Q: What is the starting design, and how does it sit on its target?

A: It is a nanobody against an integrase DNA-binding domain-containing protein from Enterobacterales. Every structure and binding effect here is computed, not measured.

Q: These are the sequences, each numbered sequentially rather than by an antibody scheme.

Target: METFKFTKAKLESLPPAERGQVEYGDTVVNGLRIRIGTSGVKSFCISRKRNGKFIRAILGRFPDLSIDNARAKALEVLG

Starting nanobody: DVQLQASGGGSVQAGGSLRLSCVASQNISKFLMLGWYRQVPGSQRERVALIMLGDAEYAGSVEGRFTISRDNAKNSIYLQMNNLKPEDSAVYYCRAEDRRIYWGQGTQVTVSS

A model of the two together, with the target as the first chain:
């Protein structure tokens, strides 16, 4: 999974997935991801491994949920 | 399909410099992301540098020493590596991504103390 510092311009540049979904990680908040499906809908989500299990949750859609707010939500959930 | 050919590796003493090159078989101006990765035998590939929308990001261990760049006219991506350390010894791979991921075959960098 590729990572980069999330910015509005970079997230807007992400194309729809060819099939399934594509995820990228934020370098600012470890565990925050952006997921893009074939429709081009972009959803912030989290993924963290704890005690051998993955914690996964959807936080909201970009750009309705801002990057700053997505980071804040991710930090709340990831602790 | 896009093919990437990496070159410029070699042996150098600690403190030295090398410049890696990666030539693409097609126009690189259309790629979303361009980057360099490295791998030591027995370990996973790790990202060294990424360029996206003119912004460069680096692994913390190489920041301030390595510079990624691109030349669209030559369909080439570069990695300037300064102040090399033995820990930088690895096979270096260029990577390009649009909607698919393309890898070069790698070039060996060996830094002796």
């Amino acid at each position: 999974m590729e990572t980069f510092k999330f910015t509005k311009a970079k997230l807007e540049s992400l194309p729809p997935a060819e099939r399934g979904q594509v995820e990228y990680g934020d370098t600012v908040v470890n565990g925050l991801r952006i997921r893009i499906g074939t429709s081009g809908v972009k959803s912030f989500c989290i993924s963290r491994k704890r005690n051998g299990k993955f914690i996964r949750a959807i936080l909201g859609r970009f750009p309705d949920l801002s990057i700053d707010n997505a980071r804040a939500k991710a930090l709340e959930v990831l602790g | 399909d896009v093919q990437l050919q990496a070159s410029g590796g070699g042996s150098v003493q600690a403190g030295g410099s090398l410049r890696l090159s990666c030539v693409a078989s097609q126009n690189i101006s259309k790629f979303l992301m361009l980057g360099w990765y490295r791998q030591v035998p027995g370990s996973q590939r790790e990202r060294v540098a990424l360029i996206m929308l003119g912004d460069a990001e680096y692994a913390g261990s190489v920041e301030g020493r390595f510079t990624i760049s691109r030349d669209n006219a030559k369909n080439s991506i570069y990695l300037q590596m300064n102040n090399l350390k033995p820990e930088d010894s690895a096979v270096y791979y260029c990577r390009a991504e649009d909607r698919r991921i393309y890898w070069g075959q790698g070039t060996q960098v060996t830094v002796s103390s």

Which parts meet?

A: CDR1 lies against the target's E2, F4, S13, L14 and Y24. CDR2 covers the target's F4, K5, A9 and K10, while CDR3 reaches its Y24 and the loop from P15 to E18. The binder's framework residues Y37 and R47 join its R95 in holding the target's E2.

Q: With M to Y at position 33 and L to I at position 50, is binding predicted to be tighter or looser?

A: Far looser. The binder's M33, in CDR1, rests against the target's E2, F4 and Y24, and its L50, in CDR2, against E2. The variant finds no reliable pose. A rigid ring may fit worse than flexible methionine, though either mutation could be responsible.

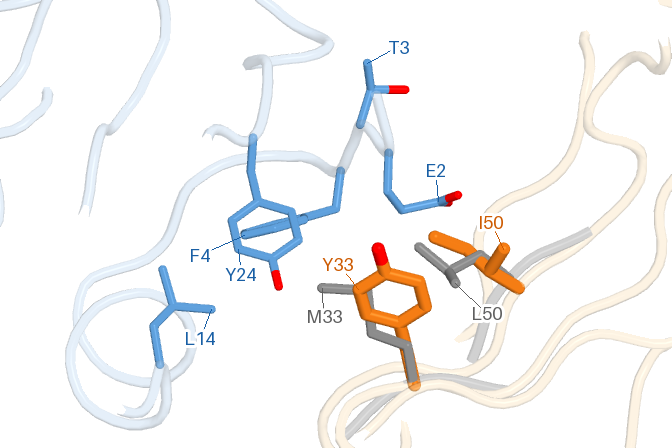
M to Y at position 33 and L to I at position 50, overlaid on the parent's pose, with old side chains gray, new ones orange and the target's E2, F4 and Y24 blue. The close-ups each come from a single predicted structure, whose polar contacts are dashed; a bond that most other predictions lack is treated as absent in the text.

Q: Does E to N at position 57 weaken predicted binding?

A: Yes, greatly. This CDR2 glutamate touches the target's F4, hydrogen-bonds to its K5 backbone and forms a salt bridge with its K10. Asparagine is shorter and neutral, so it probably cannot do all three, and the placement becomes uncertain.

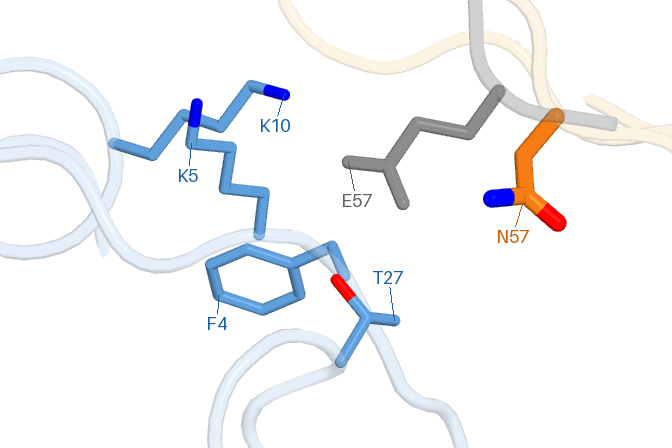
E to N at position 57, beside the target's F4, K5 and K10.

Q: How do L to P at position 32 and L to A at position 53 alter the modelled interaction?

A: They enhance it, and this variant becomes the parent. In CDR1, P32 keeps leucine's contact with the target's S13 but not L14. In CDR2, A53 still meets the target's A9 and K10. The binder's M52 gains the target's L14 and its R95 packs against E2, while its M33 loses F4 and its D55 loses a salt bridge to K10. Smaller side chains may seat better against this helix, but their contributions cannot be separated.

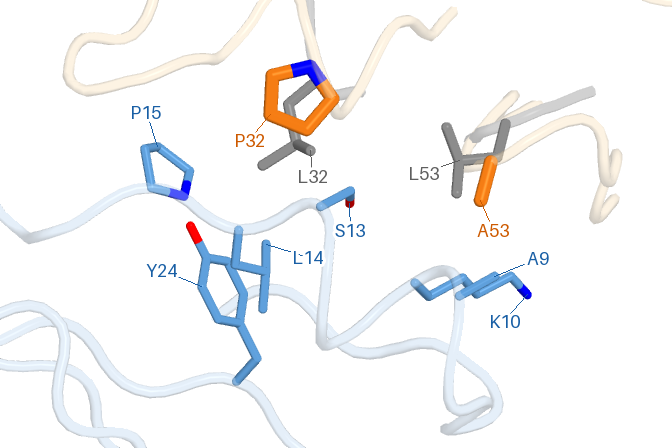
L to P at position 32 and L to A at position 53, near the target's A9, K10, S13 and L14.

Q: Should A to V at position 53 with E to F at position 57 bind more tightly or more loosely than this parent?

A: Much more loosely, by prediction, with no dependable pose. Valine adds bulk beside the target's A9 and K10, and phenylalanine removes the charge that pairs with K10. The latter could suffice, given the asparagine result.

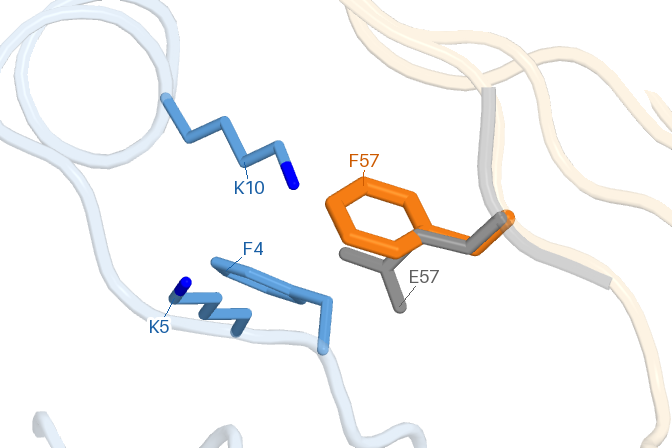
E to F at position 57, overlaid on the parent's pose by the target's F4, K5 and K10.

Q: Do M to I at position 52 and R to H at position 100 weaken computed binding?

A: Yes, sharply, and the docking is unresolved. The binder's M52 lies across the target's F4, K10 and L14, and its R100, in CDR3, pairs with the target's E18. Branched isoleucine changes the packing shape, while histidine is shorter and mostly neutral. Either could hurt.

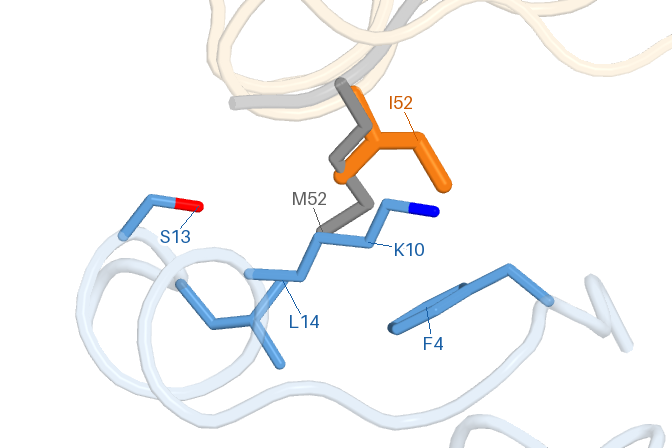
M to I at position 52, with the target's F4, K10 and L14.

Q: What does R to I at position 99 do to the predicted interaction?

A: It diminishes it greatly. In the parent, this CDR3 arginine leans on the target's P15 and P16. Isoleucine could in principle pack against prolines too, yet no credible pose emerges. The contacts do not explain why.

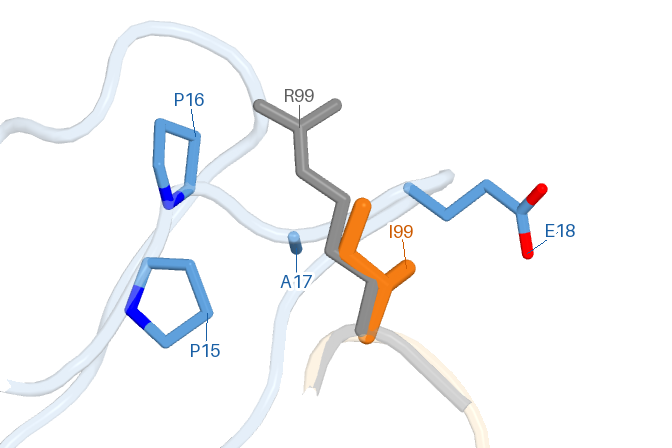
R to I at position 99, overlaid on the parent's pose along the target's P15 to E18.

Q: Is predicted binding tighter or looser with A to G at position 53 and R to L at position 100?

A: Far looser, without a settled pose. Glycine removes the methyl group facing the target's A9 and K10, and leucine cannot form a salt bridge with its E18. That charge pair may matter, though the mutations are confounded.

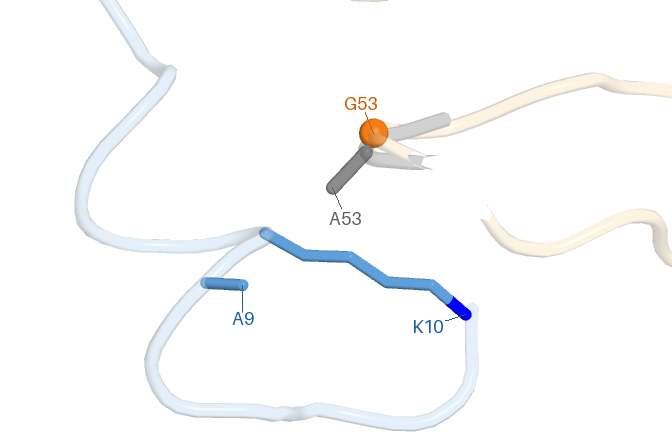
A to G at position 53, next to the target's A9 and K10.

Q: Do D to G at position 98 and R to V at position 99 weaken modelled binding?

A: No, they strengthen it, giving a new parent. G98 only grazes the target's P15, as the aspartate does. V99 packs against the target's P15 and E18 instead of P15 and P16, and the binder's D55 regains its salt bridge with the target's K10. Given the isoleucine result, hydrophobicity alone is an unlikely explanation. Valine's smaller size or glycine's flexibility might help CDR3 fit.

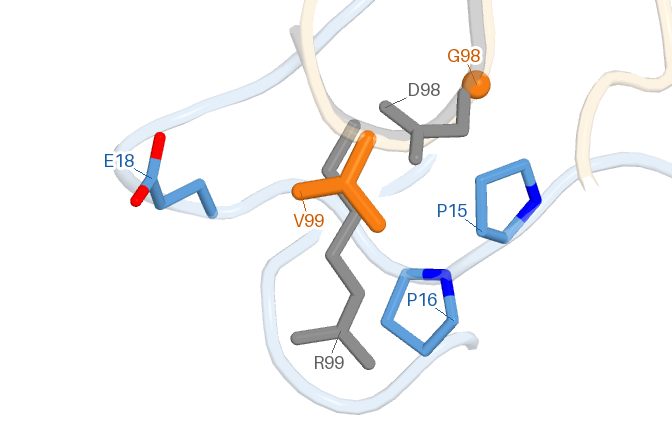
D to G at position 98 and R to V at position 99, by the target's P15, P16 and E18.

Q: How do E to R at position 57 and E to D at position 97 change the computed interaction?

A: They reduce it heavily, leaving the pose in doubt. Arginine puts a positive charge by the target's K10, where repulsion is plausible. The binder's E97, in CDR3, packs against and hydrogen-bonds to the target's Y24, which shorter aspartate may not reach.

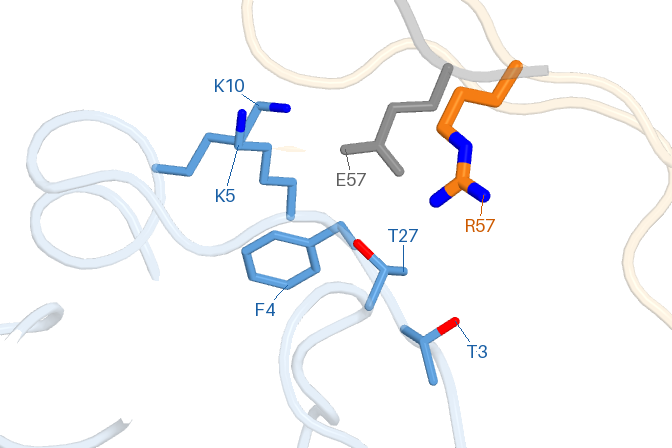
E to R at position 57, near the target's F4, K5 and K10.

Q: Does M to F at position 33 make predicted binding tighter or looser?

A: Much looser, with no trustworthy placement. This mutation comes alone, so the loss belongs to position 33. The space among the target's E2, F4 and Y24 seems to suit a pliable chain better than a ring, consistent with the tyrosine variant.

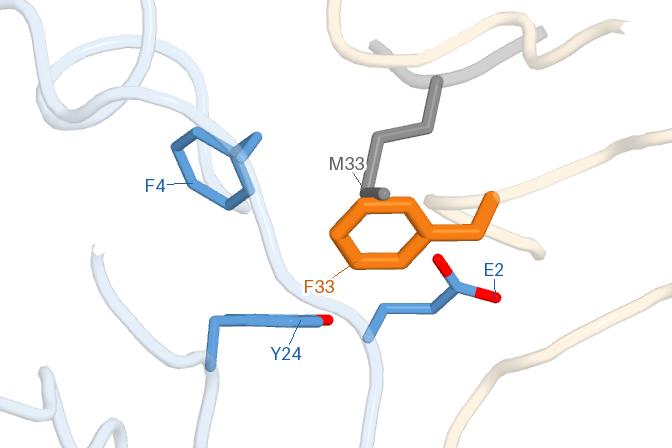
M to F at position 33, among the target's E2, F4 and Y24.

Q: Does M to F at position 33 together with A to Q at position 53 weaken predicted binding?

A: Yes, severely, and the pose is again uncertain. Glutamine brings a longer, polar chain toward the target's A9 and K10. It does not rescue phenylalanine, but its own effect is unknown.

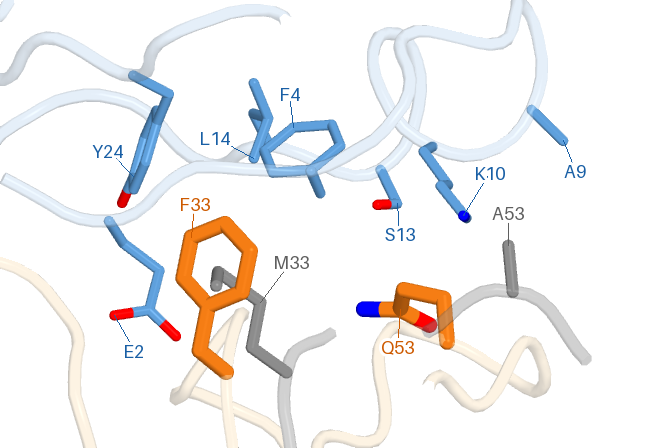
M to F at position 33 and A to Q at position 53, with the target's F4, A9, K10 and Y24.

Q: How is the modelled interaction affected by D to K at position 55 and E to L at position 97?

A: It is greatly diminished, with no clear docking. In CDR2, lysine replaces a salt-bridge partner of the target's K10 with a like charge. Leucine cannot hydrogen-bond to the target's Y24. Both are plausible causes.

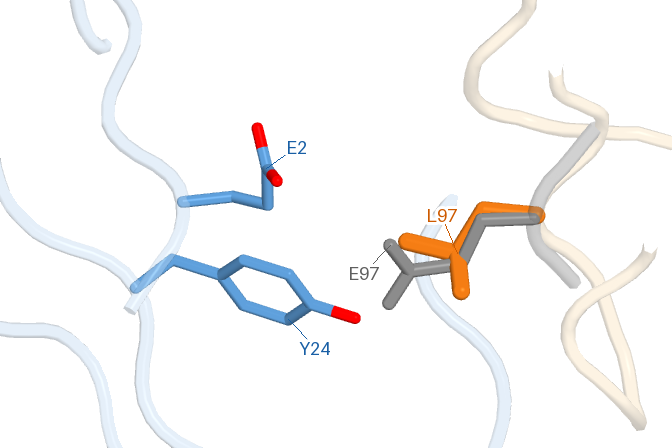
E to L at position 97, overlaid on the parent's pose beside the target's E2 and Y24.

Q: With E to R at position 97, is binding expected to be tighter or looser?

A: Tighter, and this becomes the parent. R97 keeps the packing and hydrogen bond with the target's Y24 and adds a salt bridge to its E2. Swapping a like charge for an opposite one near E2 probably explains the gain. Elsewhere, the binder's E57 gains packing on the target's K5, its D55 loses the K10 salt bridge, and its R95 and R100 lose packing but keep their salt bridges.

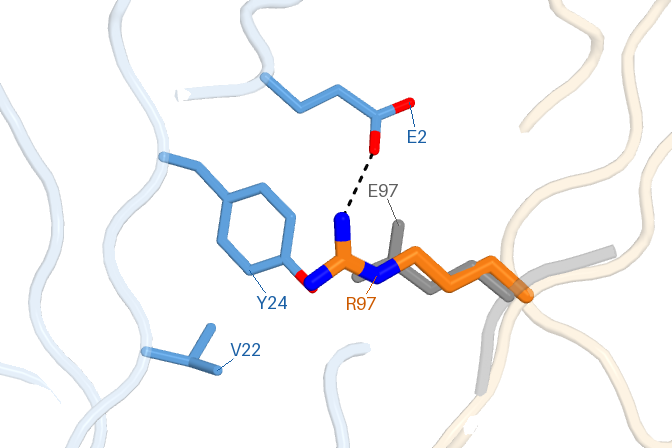
E to R at position 97, with the target's E2, V22 and Y24.

Q: Do M to G at position 33 and D to P at position 55 weaken computed binding?

A: Yes, by a wide margin, and no convincing pose remains. Glycine leaves no side chain against the target's E2, F4 and Y24. Proline removes an acid beside its K10 and may distort CDR2. Neither effect is isolated.

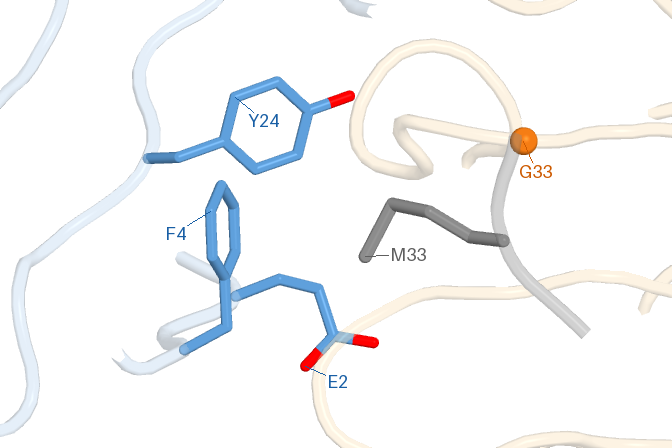
M to G at position 33, facing the target's E2, F4 and Y24.

Q: How do A to I at position 53 and E to R at position 57 alter the predicted interaction?

A: They weaken it greatly, and the placement is unreliable. Isoleucine may crowd the target's A9 and K10, while arginine again sets a positive charge against K10, where glutamate forms a salt bridge.

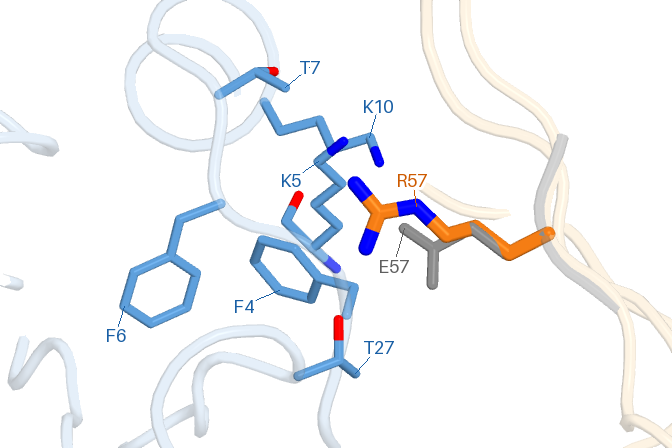
E to R at position 57, overlaid on the parent's pose near the target's F4, K5 and K10.

Q: Is predicted binding tighter or looser with R to Y at position 97?

A: Far looser, with no secure pose. Tyrosine cannot form arginine's salt bridge with the target's E2. Since glutamate also lacks that bridge yet is tolerated, the ring's fit beside the target's Y24 may be a further problem.

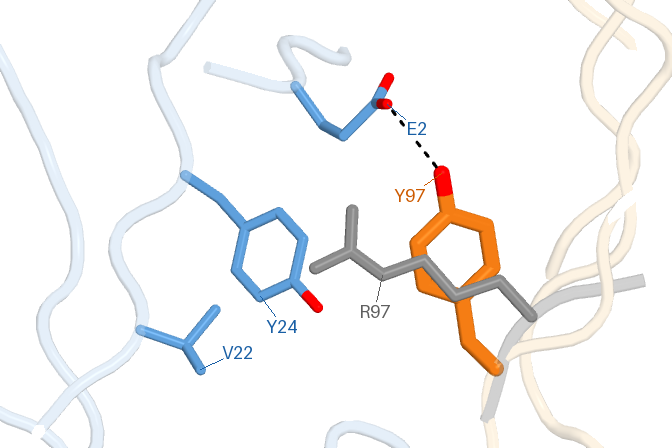
R to Y at position 97, beside the target's E2, V22 and Y24.

Q: Which design comes out best overall?

A: The one carrying L to P at position 32, L to A at position 53, E to R at position 97, D to G at position 98 and R to V at position 99. It is predicted to bind far better than the start, with a confidently modelled interface.

Its sequence: DVQLQASGGGSVQAGGSLRLSCVASQNISKFPMLGWYRQVPGSQRERVALIMAGDAEYAGSVEGRFTISRDNAKNSIYLQMNNLKPEDSAVYYCRARGVRIYWGQGTQVTVSS

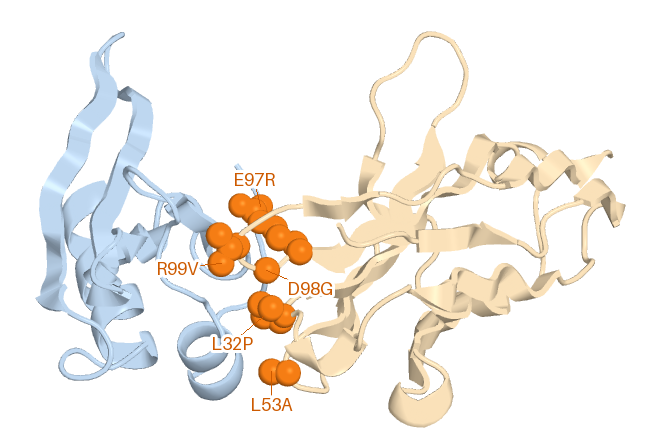
The final complex, with the target pale blue, the binder pale orange and side chains that differ from the start as orange spheres.

Q: What does this target want from a binder?

A: The predictions favor matched charges around close, nonpolar packing. The target's E2 takes salt bridges from the binder's R47, R95 and R97 and a hydrogen bond from its Y37, with R97 also holding the target's Y24. The target's K10 pairs with the binder's E57, and its E18 with R100. Flexible methionines at binder positions 33 and 52 cover the target's F4 and its neighbors. Compact P32, A53 and V99, with G98, are favored along the target's helix and following loop, though those gains come only in pairs.

The clearest things to avoid are an aromatic ring at binder position 33 or 97, loss of the glutamate at 57, and isoleucine at 99 beside D98. Positive charge facing the target's K10 and loss of the binder's R100 also look unfavorable, but that evidence comes only from combined mutations.